# Substitutions in a minibinder against a RelE/ParE toxin

A glutamate on a strand near the toxin's N-terminus is the landmark of this site, sitting where the starting binder's first and third helices both reach the target. Beyond it lie a patch of isoleucines and leucines and a helix carrying charges of both signs. The target is a bacterial RelE/ParE family toxin from a type II toxin-antitoxin system, and the binder is a helical miniprotein of 92 residues.

Target sequence: MENNAPFEVEILPAAQKDLKVLKPHEAQAIRAVLKLENDPMLGHVLQGSLRGVRALEFNLKGGGTYRAVDTIPGSDRVCVVFLVGPHENIYQTAERRWTALRKRL

Starting binder: QERSALSFRLRNDIPALLRLYDAFEDYLDNPEDAGMTPEQFREEFRELKERFERIEEESSGPLSPRDQQMLDFIRSILEEIERLLEEIFARQ

Predicted structure:
């Protein structure tokens, strides 16, 4: 079902830094994140301490498997990306950043 | 008065931008399966780049933080496509 207004994606400062360290793969990661503009629920729903968070898996050609970790606060049509990183052990960092982020939501 | 005209125009062309980026990467991986010549890729890139430049030139007033971030992302993709174009022509 398609809505009248598009979602917007907001990349928090920490995730912006995550993207910058991915050079020369930054554009591929940006591509993955921009898909969330069109399909904000594309990532997999997480559980436990990360309830309310999604992770979108994507591959970087020549760079391995990565995830963009996001949440959609309330119903304001903004998808907030707060972590981008390699899929290994990413959830420990996600828990730390999610804990800080949800205090501000 | 609605002030999201820039937001709509930028987002309207994002799918085309992403499809073009994917097509460039697919060409580099499998040139024999590509449905477009390098010259056609260059032409489509120029047309799309000009559309984004025109949107930027025609916008008035300050950009929201989200619109500015989106514009920065679009520029990053356009720069990468330009690098991929150079790689395609270097392979000729």

Every structure, gain, loss and tie described here was computed rather than measured. In each round, a script made substitutions in the binder, and the variant was compared with the baseline, the best design up to that point.

## Round 1: Leu77

Leucine in place of Ile77 was predicted to be strongly deleterious. The isoleucine, on the binder's third helix, had rested against the target's Ile30, and the variant could not be placed reliably on the toxin. Since leucine has the same size but branches differently, shape probably mattered here.

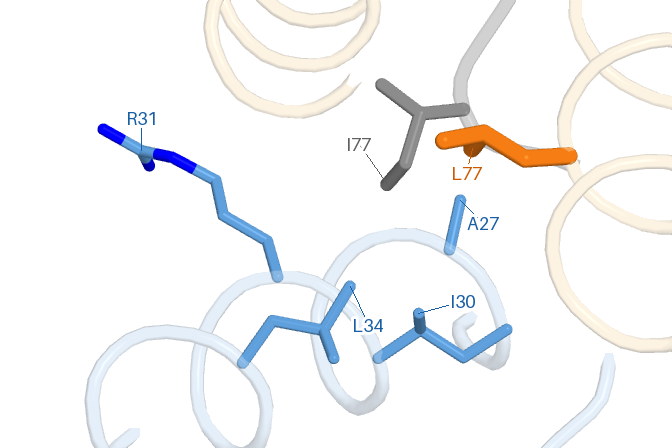
Leucine in place of Ile77 near the target's Ala27, Ile30, Arg31 and Leu34, with the old side chain gray, the new one orange and target residues blue. Dashes in these pictures mark polar contacts in a single prediction; a bond that most other predictions lack is treated as absent in the text.

## Round 2: Val18, Thr25 and Gln66

Valine in place of Leu18, threonine in place of Glu25 and glutamine in place of Arg66 together came out far behind in the prediction. On the first helix, Leu18 had lain against the target's Arg31 and Leu34, while Glu25 only grazed Gln28 and Lys61. Arg66, on the third, had formed salt bridges with the target's Glu8 and Glu10. No dependable complex emerged to show which change was responsible.

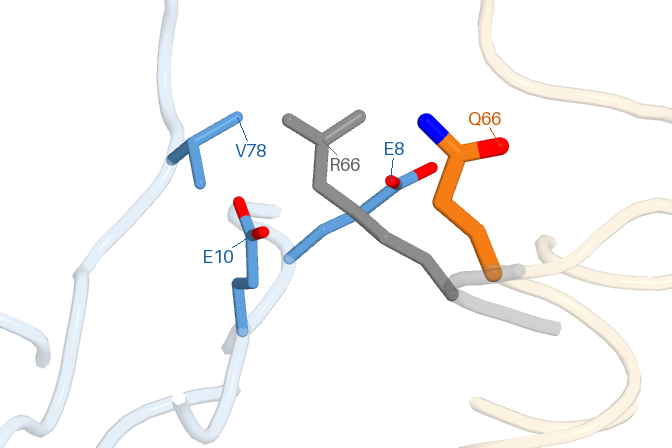
Glutamine in place of Arg66, overlaid on the earlier pose beside the target's Glu8, Glu10 and Val78.

## Round 3: Gln66

On its own, glutamine in place of Arg66 was also expected to hurt badly. The binding mode became uncertain, so this substitution could have accounted for the previous result. Glutamine can form hydrogen bonds, but it lacks the positive charge that suited the target's Glu8 and Glu10.

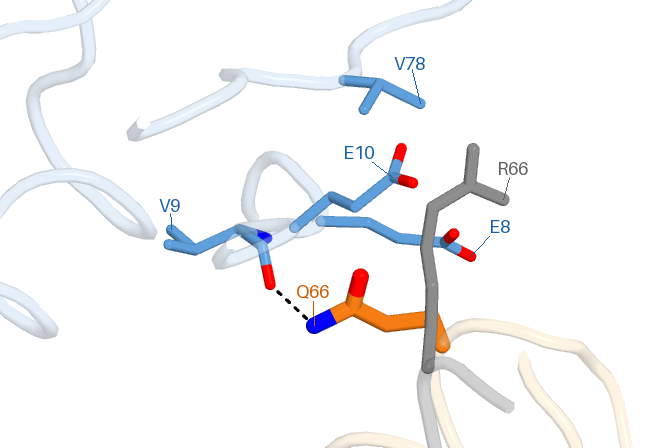
Glutamine in place of Arg66 near the target's Glu8, Val9, Glu10 and Val78.

## Round 4: Ile18, Val25 and Ile73

The prediction put isoleucine in place of Leu18, valine in place of Glu25 and isoleucine in place of Phe73 far behind the baseline, with no clear pose. Phe73, on the third helix, had nestled among the target's Ile11, Leu19, Ile30 and Leu34. A smaller side chain may have left that hydrophobic patch underfilled, though either first-helix change could have contributed.

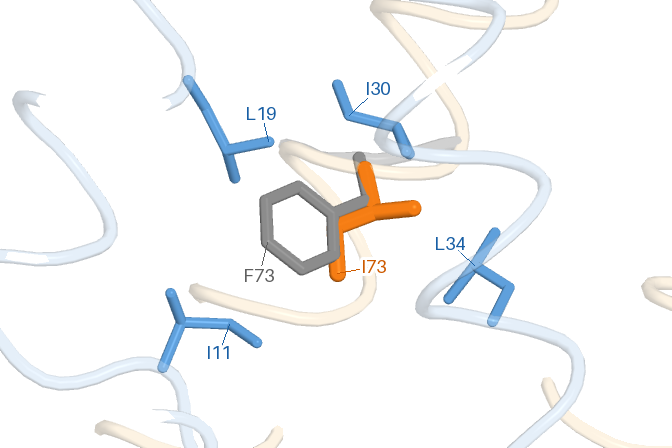
Isoleucine in place of Phe73, overlaid on the earlier pose among the target's Ile11, Leu19, Ile30 and Leu34.

## Round 5: Val66, Ile69 and Asp77

Valine in place of Arg66, isoleucine in place of Gln69 and aspartate in place of Ile77 were predicted to be highly deleterious as a set. Gln69 had hydrogen-bonded to the backbone of the target's Ile11, which an isoleucine side chain cannot do. The variant also gave up Arg66's charge and put an acid at a hydrophobic contact. Any of these might explain its unresolved placement.

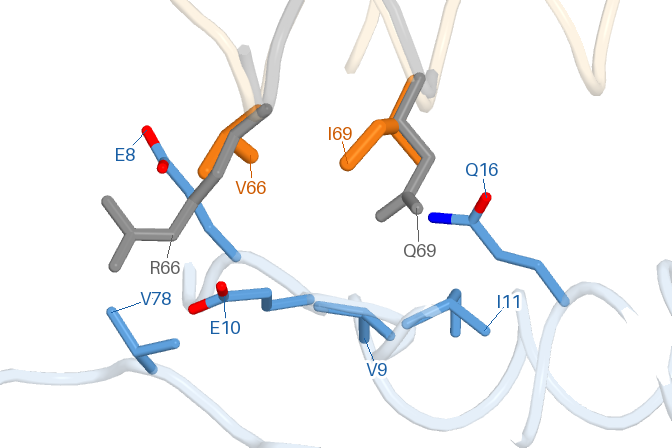
Valine in place of Arg66 and isoleucine in place of Gln69, overlaid on the earlier pose near the target's Glu8, Glu10 and Ile11.

## Round 6: His1

Histidine in place of Gln1 was predicted to be neutral. Neither side chain made lasting contact from the binder's N-terminal loop. The binder's Arg11 slipped off the target's Pro6 at no evident cost, and the baseline stayed.

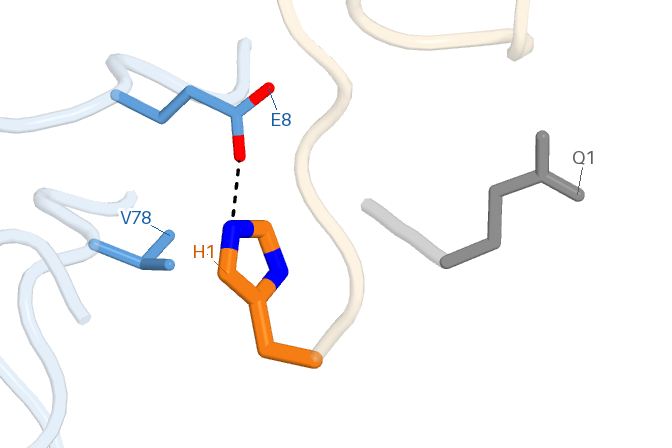
Histidine in place of Gln1, with the old binder overlaid on the new pose and the target's Glu8 and Val78 shown.

## Round 7: Arg2

Arginine in place of Glu2 came out level in the prediction and was not kept. Despite the charge reversal, this loop position still had no consistent partner. The binder's Arg11 lost touch with the target's Pro6, as did Phe73 with the target's Leu34, without shifting the outcome.

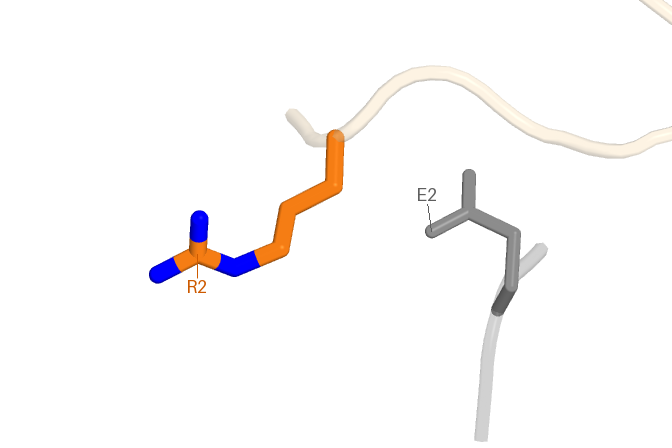
Arginine in place of Glu2, with the old binder overlaid on the new pose and no target residue close enough to draw.

## Round 8: Val66

Valine in place of Arg66 was expected to hurt severely. The arginine had lain against the target's Glu8 and Val78 as well as forming salt bridges, and without it no convincing complex appeared. With polar and hydrophobic replacements both faring poorly, the position seemed to need length and positive charge.

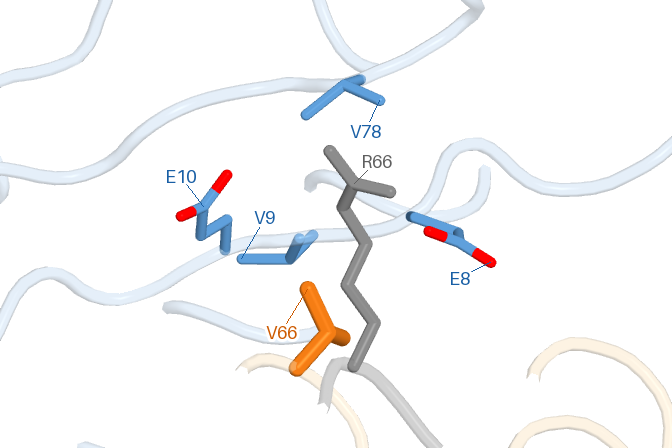
Valine in place of Arg66 near the target's Glu8, Val9, Glu10 and Val78.

## Round 9: Tyr11, Phe18 and Phe29

Tyrosine in place of Arg11, phenylalanine in place of Leu18 and phenylalanine in place of Asp29 fell far behind in the prediction. Arg11 had paired with the target's Glu37, and Asp29 with its Lys61. Aromatic rings cannot make those salt bridges, and one at position 18 may have crowded the target's helix, but the pose was too doubtful to tell.

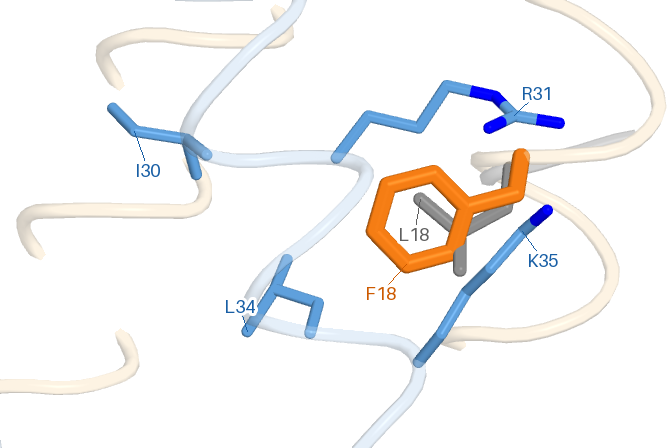
Phenylalanine in place of Leu18, overlaid on the earlier pose beside the target's Ile30, Arg31, Leu34 and Lys35.

## Round 10: His25, Val77 and Leu80

Histidine in place of Glu25, valine in place of Ile77 and leucine in place of Glu80 were predicted to be very deleterious, leaving the binder without a settled position. Valine shortened a side chain that had reached the target's Ile30, and Glu80 had leaned on its Ala27. The trio also removed negative charge near a largely basic helix. These possible causes could not be separated.

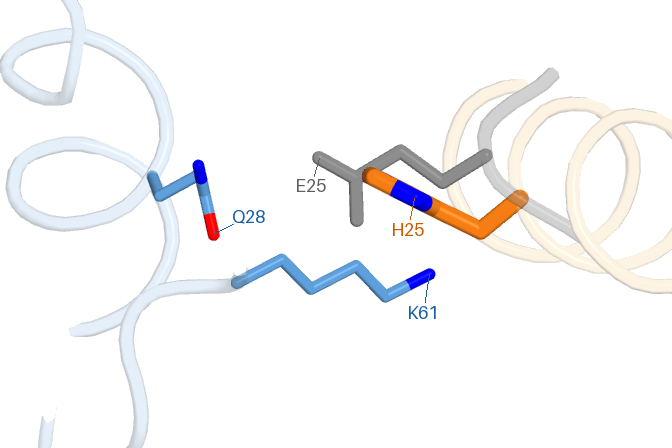
Histidine in place of Glu25, overlaid on the earlier pose near the target's Gln28 and Lys61.

## Round 11: Glu26, Leu73 and Val80

Glutamate in place of Asp26, leucine in place of Phe73 and valine in place of Glu80 were expected to hurt greatly. Asp26 had no regular target contact, which cast suspicion on the others. Leucine, like isoleucine, may cover the hydrophobic patch less fully than a ring, although no trustworthy pose supported that reading.

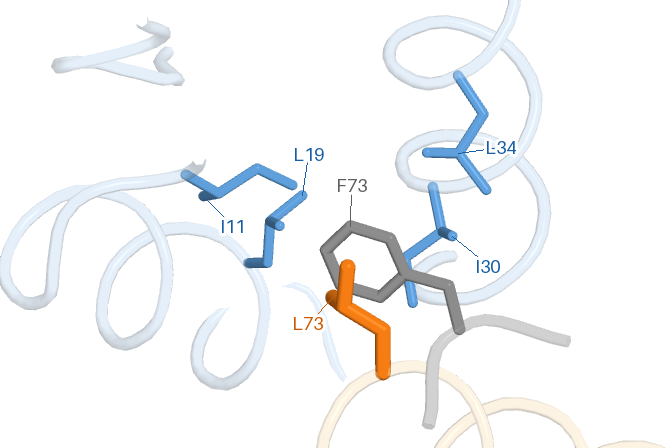
Leucine in place of Phe73 among the target's Ile11, Leu19, Ile30 and Leu34.

## Round 12: Arg2, Ala57 and Arg76

Arginine in place of Glu2, alanine in place of Glu57 and arginine in place of Ser76 came out ahead in the prediction, and all entered the baseline. Ser76, on the third helix, had only brushed the target's Ala27 and Ile30. Arginine lay along its Ile30 and reached Glu26 for a salt bridge. Positions 2 and 57 stayed clear of the target, making Arg76 a plausible contributor, though it was never tested alone.

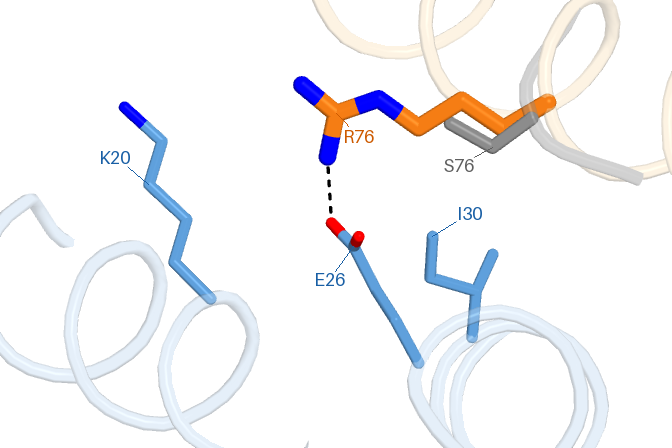
Arginine in place of Ser76 near the target's Lys20, Glu26 and Ile30.

## Round 13: His1, Arg25 and Phe70

Histidine in place of Gln1, arginine in place of Glu25 and phenylalanine in place of Met70 landed far behind the new baseline in the prediction, with no reliable pose. Glu25 had by now formed a salt bridge with the target's Lys61, which arginine would tend to repel. Flexible Met70 had fitted against the target's Leu34 and Glu37, where a rigid ring might not. Histidine had been harmless earlier, making it the least likely cause.

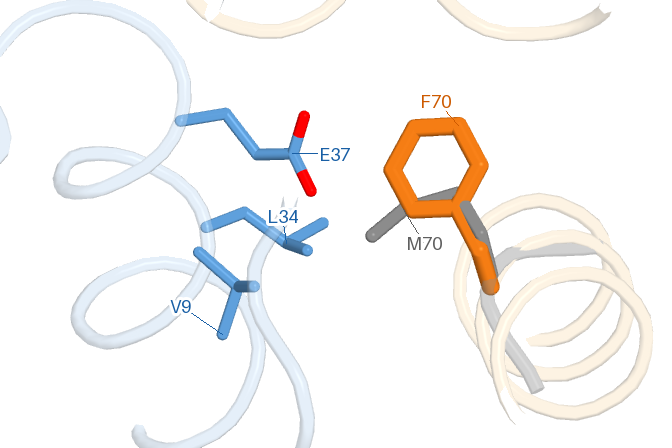
Phenylalanine in place of Met70, overlaid on the earlier pose beside the target's Val9, Leu34 and Glu37.

## Round 14: Gly33

Glycine in place of Asp33 was expected to make little difference and was left out. This binder loop position did not engage the toxin before or after. Elsewhere, the binder's Arg3 gained contact with the target's Glu8, to no clear benefit.

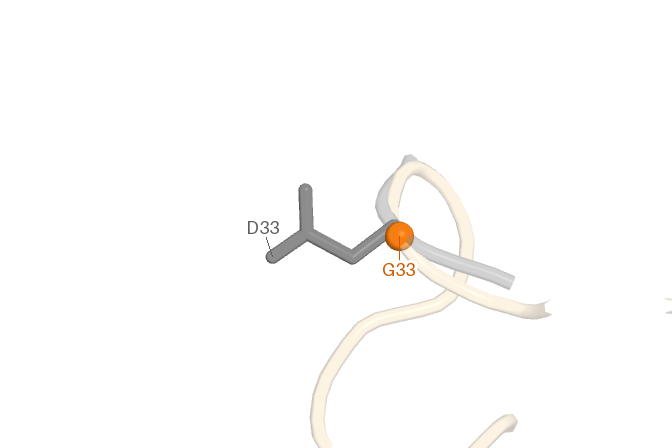
Glycine in place of Asp33, with no target residue close enough to draw.

## Round 15: Leu41, Ala59 and Arg86

Leucine in place of Phe41, alanine in place of Ser59 and arginine in place of Glu86 were predicted to be beneficial and were carried forward together. They sat in the second helix, a loop and the third helix, all without persistent target contacts. The target's Glu8 did gain packing from the binder's Arg3 and a salt bridge from Arg11, but the contacts did not reveal how the substitutions helped.

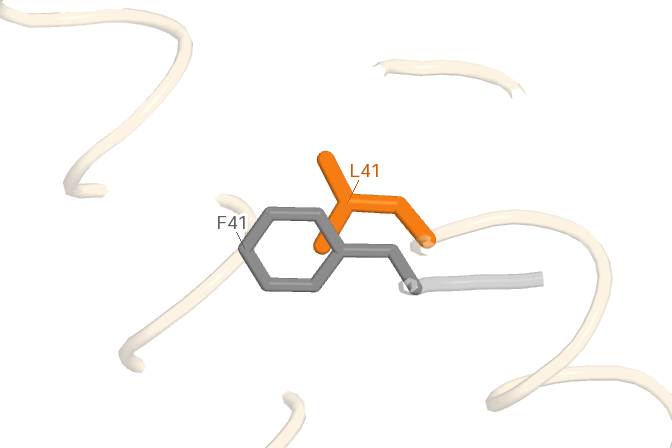
Leucine in place of Phe41, with no target residue close enough to draw.

## Round 16: Asp19

Aspartate in place of Arg19 was expected to hurt substantially, and the complex became ill-defined. This first-helix arginine had no stable target contact, so the interface offered no explanation. Aspartate may have weakened the helix or upset the binder's own charge balance.

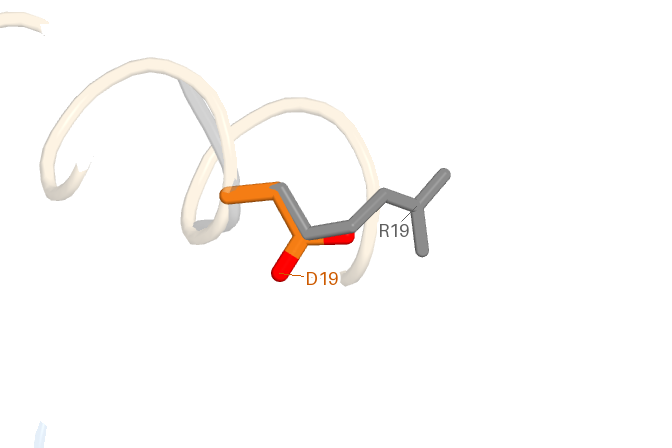
Aspartate in place of Arg19, overlaid on the earlier pose with no target residue close enough to draw.

## Round 17: Tyr22, Asn70 and Ile73

Tyrosine in place of Asp22, asparagine in place of Met70 and isoleucine in place of Phe73 came out far behind in the prediction. Asp22 had formed a salt bridge with the target's Arg31, while Met70 and Phe73 both covered its Leu34. Losing the charge pair and thinning that cover could each explain why no firm pose remained.

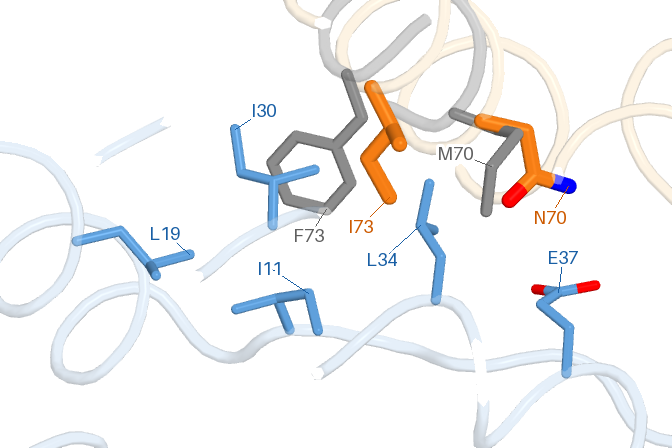
Isoleucine in place of Phe73 and asparagine in place of Met70, overlaid on the earlier pose near the target's Ile11, Ile30, Leu34 and Glu37.

## Round 18: His3, Gln18 and Met77

Histidine in place of Arg3, glutamine in place of Leu18 and methionine in place of Ile77 were predicted to be sharply deleterious. Arg3 had paired with the target's Glu8 and hydrogen-bonded to the backbone of its Pro6, a role ill-suited to shorter, mostly uncharged histidine. Hydrophobic contacts at positions 18 and 77 changed too, and the uncertain pose left the cause open.

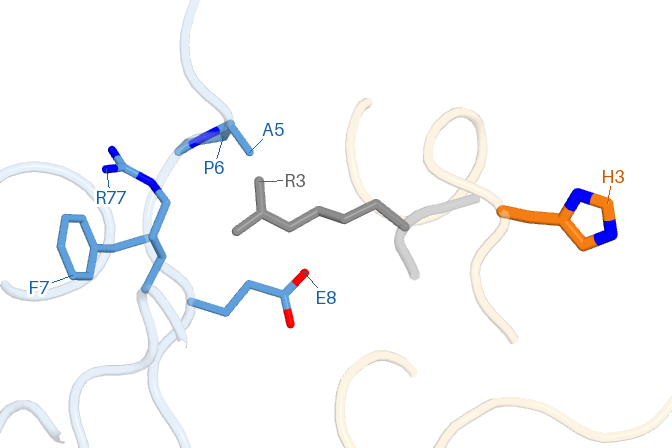
Histidine in place of Arg3, overlaid on the earlier pose near the target's Pro6, Phe7, Glu8 and Arg77.

## Round 19: Arg7

Arginine in place of Ser7 was predicted to be beneficial and joined the baseline. The first-helix serine had scarcely reached the target's Glu8. Arginine formed salt bridges with Glu8 and Glu37 and a hydrogen bond to the backbone of Val9, suggesting that its length and charge suited this acidic corner. The binder's Arg11 stopped packing against the target's Glu8 but gained contact with Pro6 and backbone hydrogen bonds involving Phe7 and Asn38.

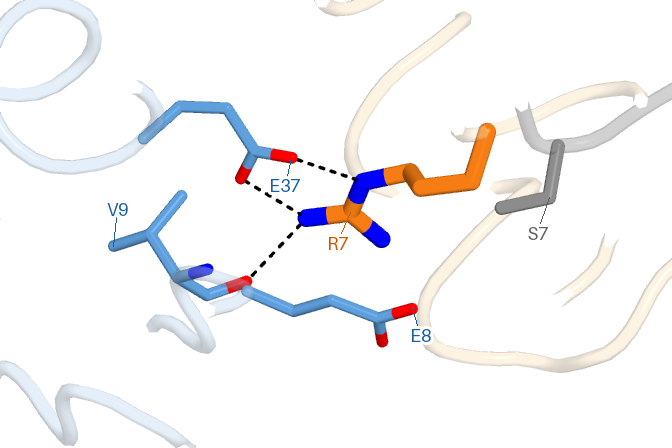
Arginine in place of Ser7 near the target's Glu8, Val9 and Glu37.

## The resulting design

The best design combined the substitutions of rounds 12, 15 and 19. It came out far ahead of the start in the prediction, with a confidently modelled interface.

Final binder: QRRSALRFRLRNDIPALLRLYDAFEDYLDNPEDAGMTPEQLREEFRELKERFERIEAEASGPLSPRDQQMLDFIRRILEEIERLLREIFARQ

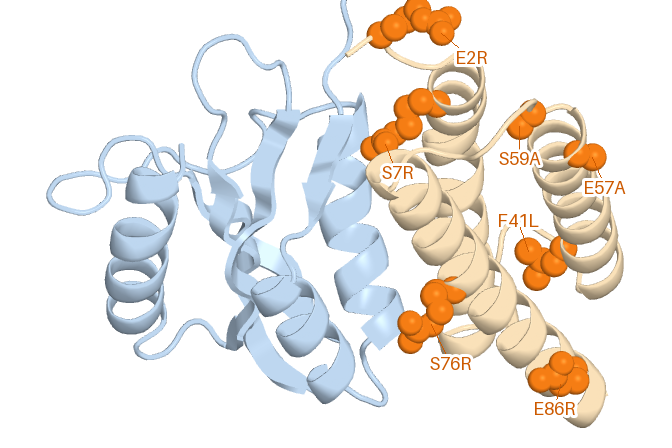
The final complex, with the target pale blue, the binder pale orange and side chains that differ from the start as orange spheres.

## What this target wants

The predictions favored long, positively charged side chains facing the target's Glu8, Glu10 and Glu37. The binder's Arg66 and Arg7 had the most direct support, with Arg3 and Arg11 serving the same region. Arg76 appeared to suit the target's Glu26, while Asp22 and Asp29 supplied negative charge for its Arg31 and Lys61.

For the hydrophobic middle, the favored design kept the binder's Phe73 ring and branched Ile77, flanked by Leu18, Tyr21 and Met70, with Gln69 bonding to the target's backbone. Of these, only Ile77 was changed alone, so the case for the rest was less certain.

The predictions argued against removing the charge at binder position 66, putting leucine at 77 or putting aspartate at 19, even though that last position lay outside the interface.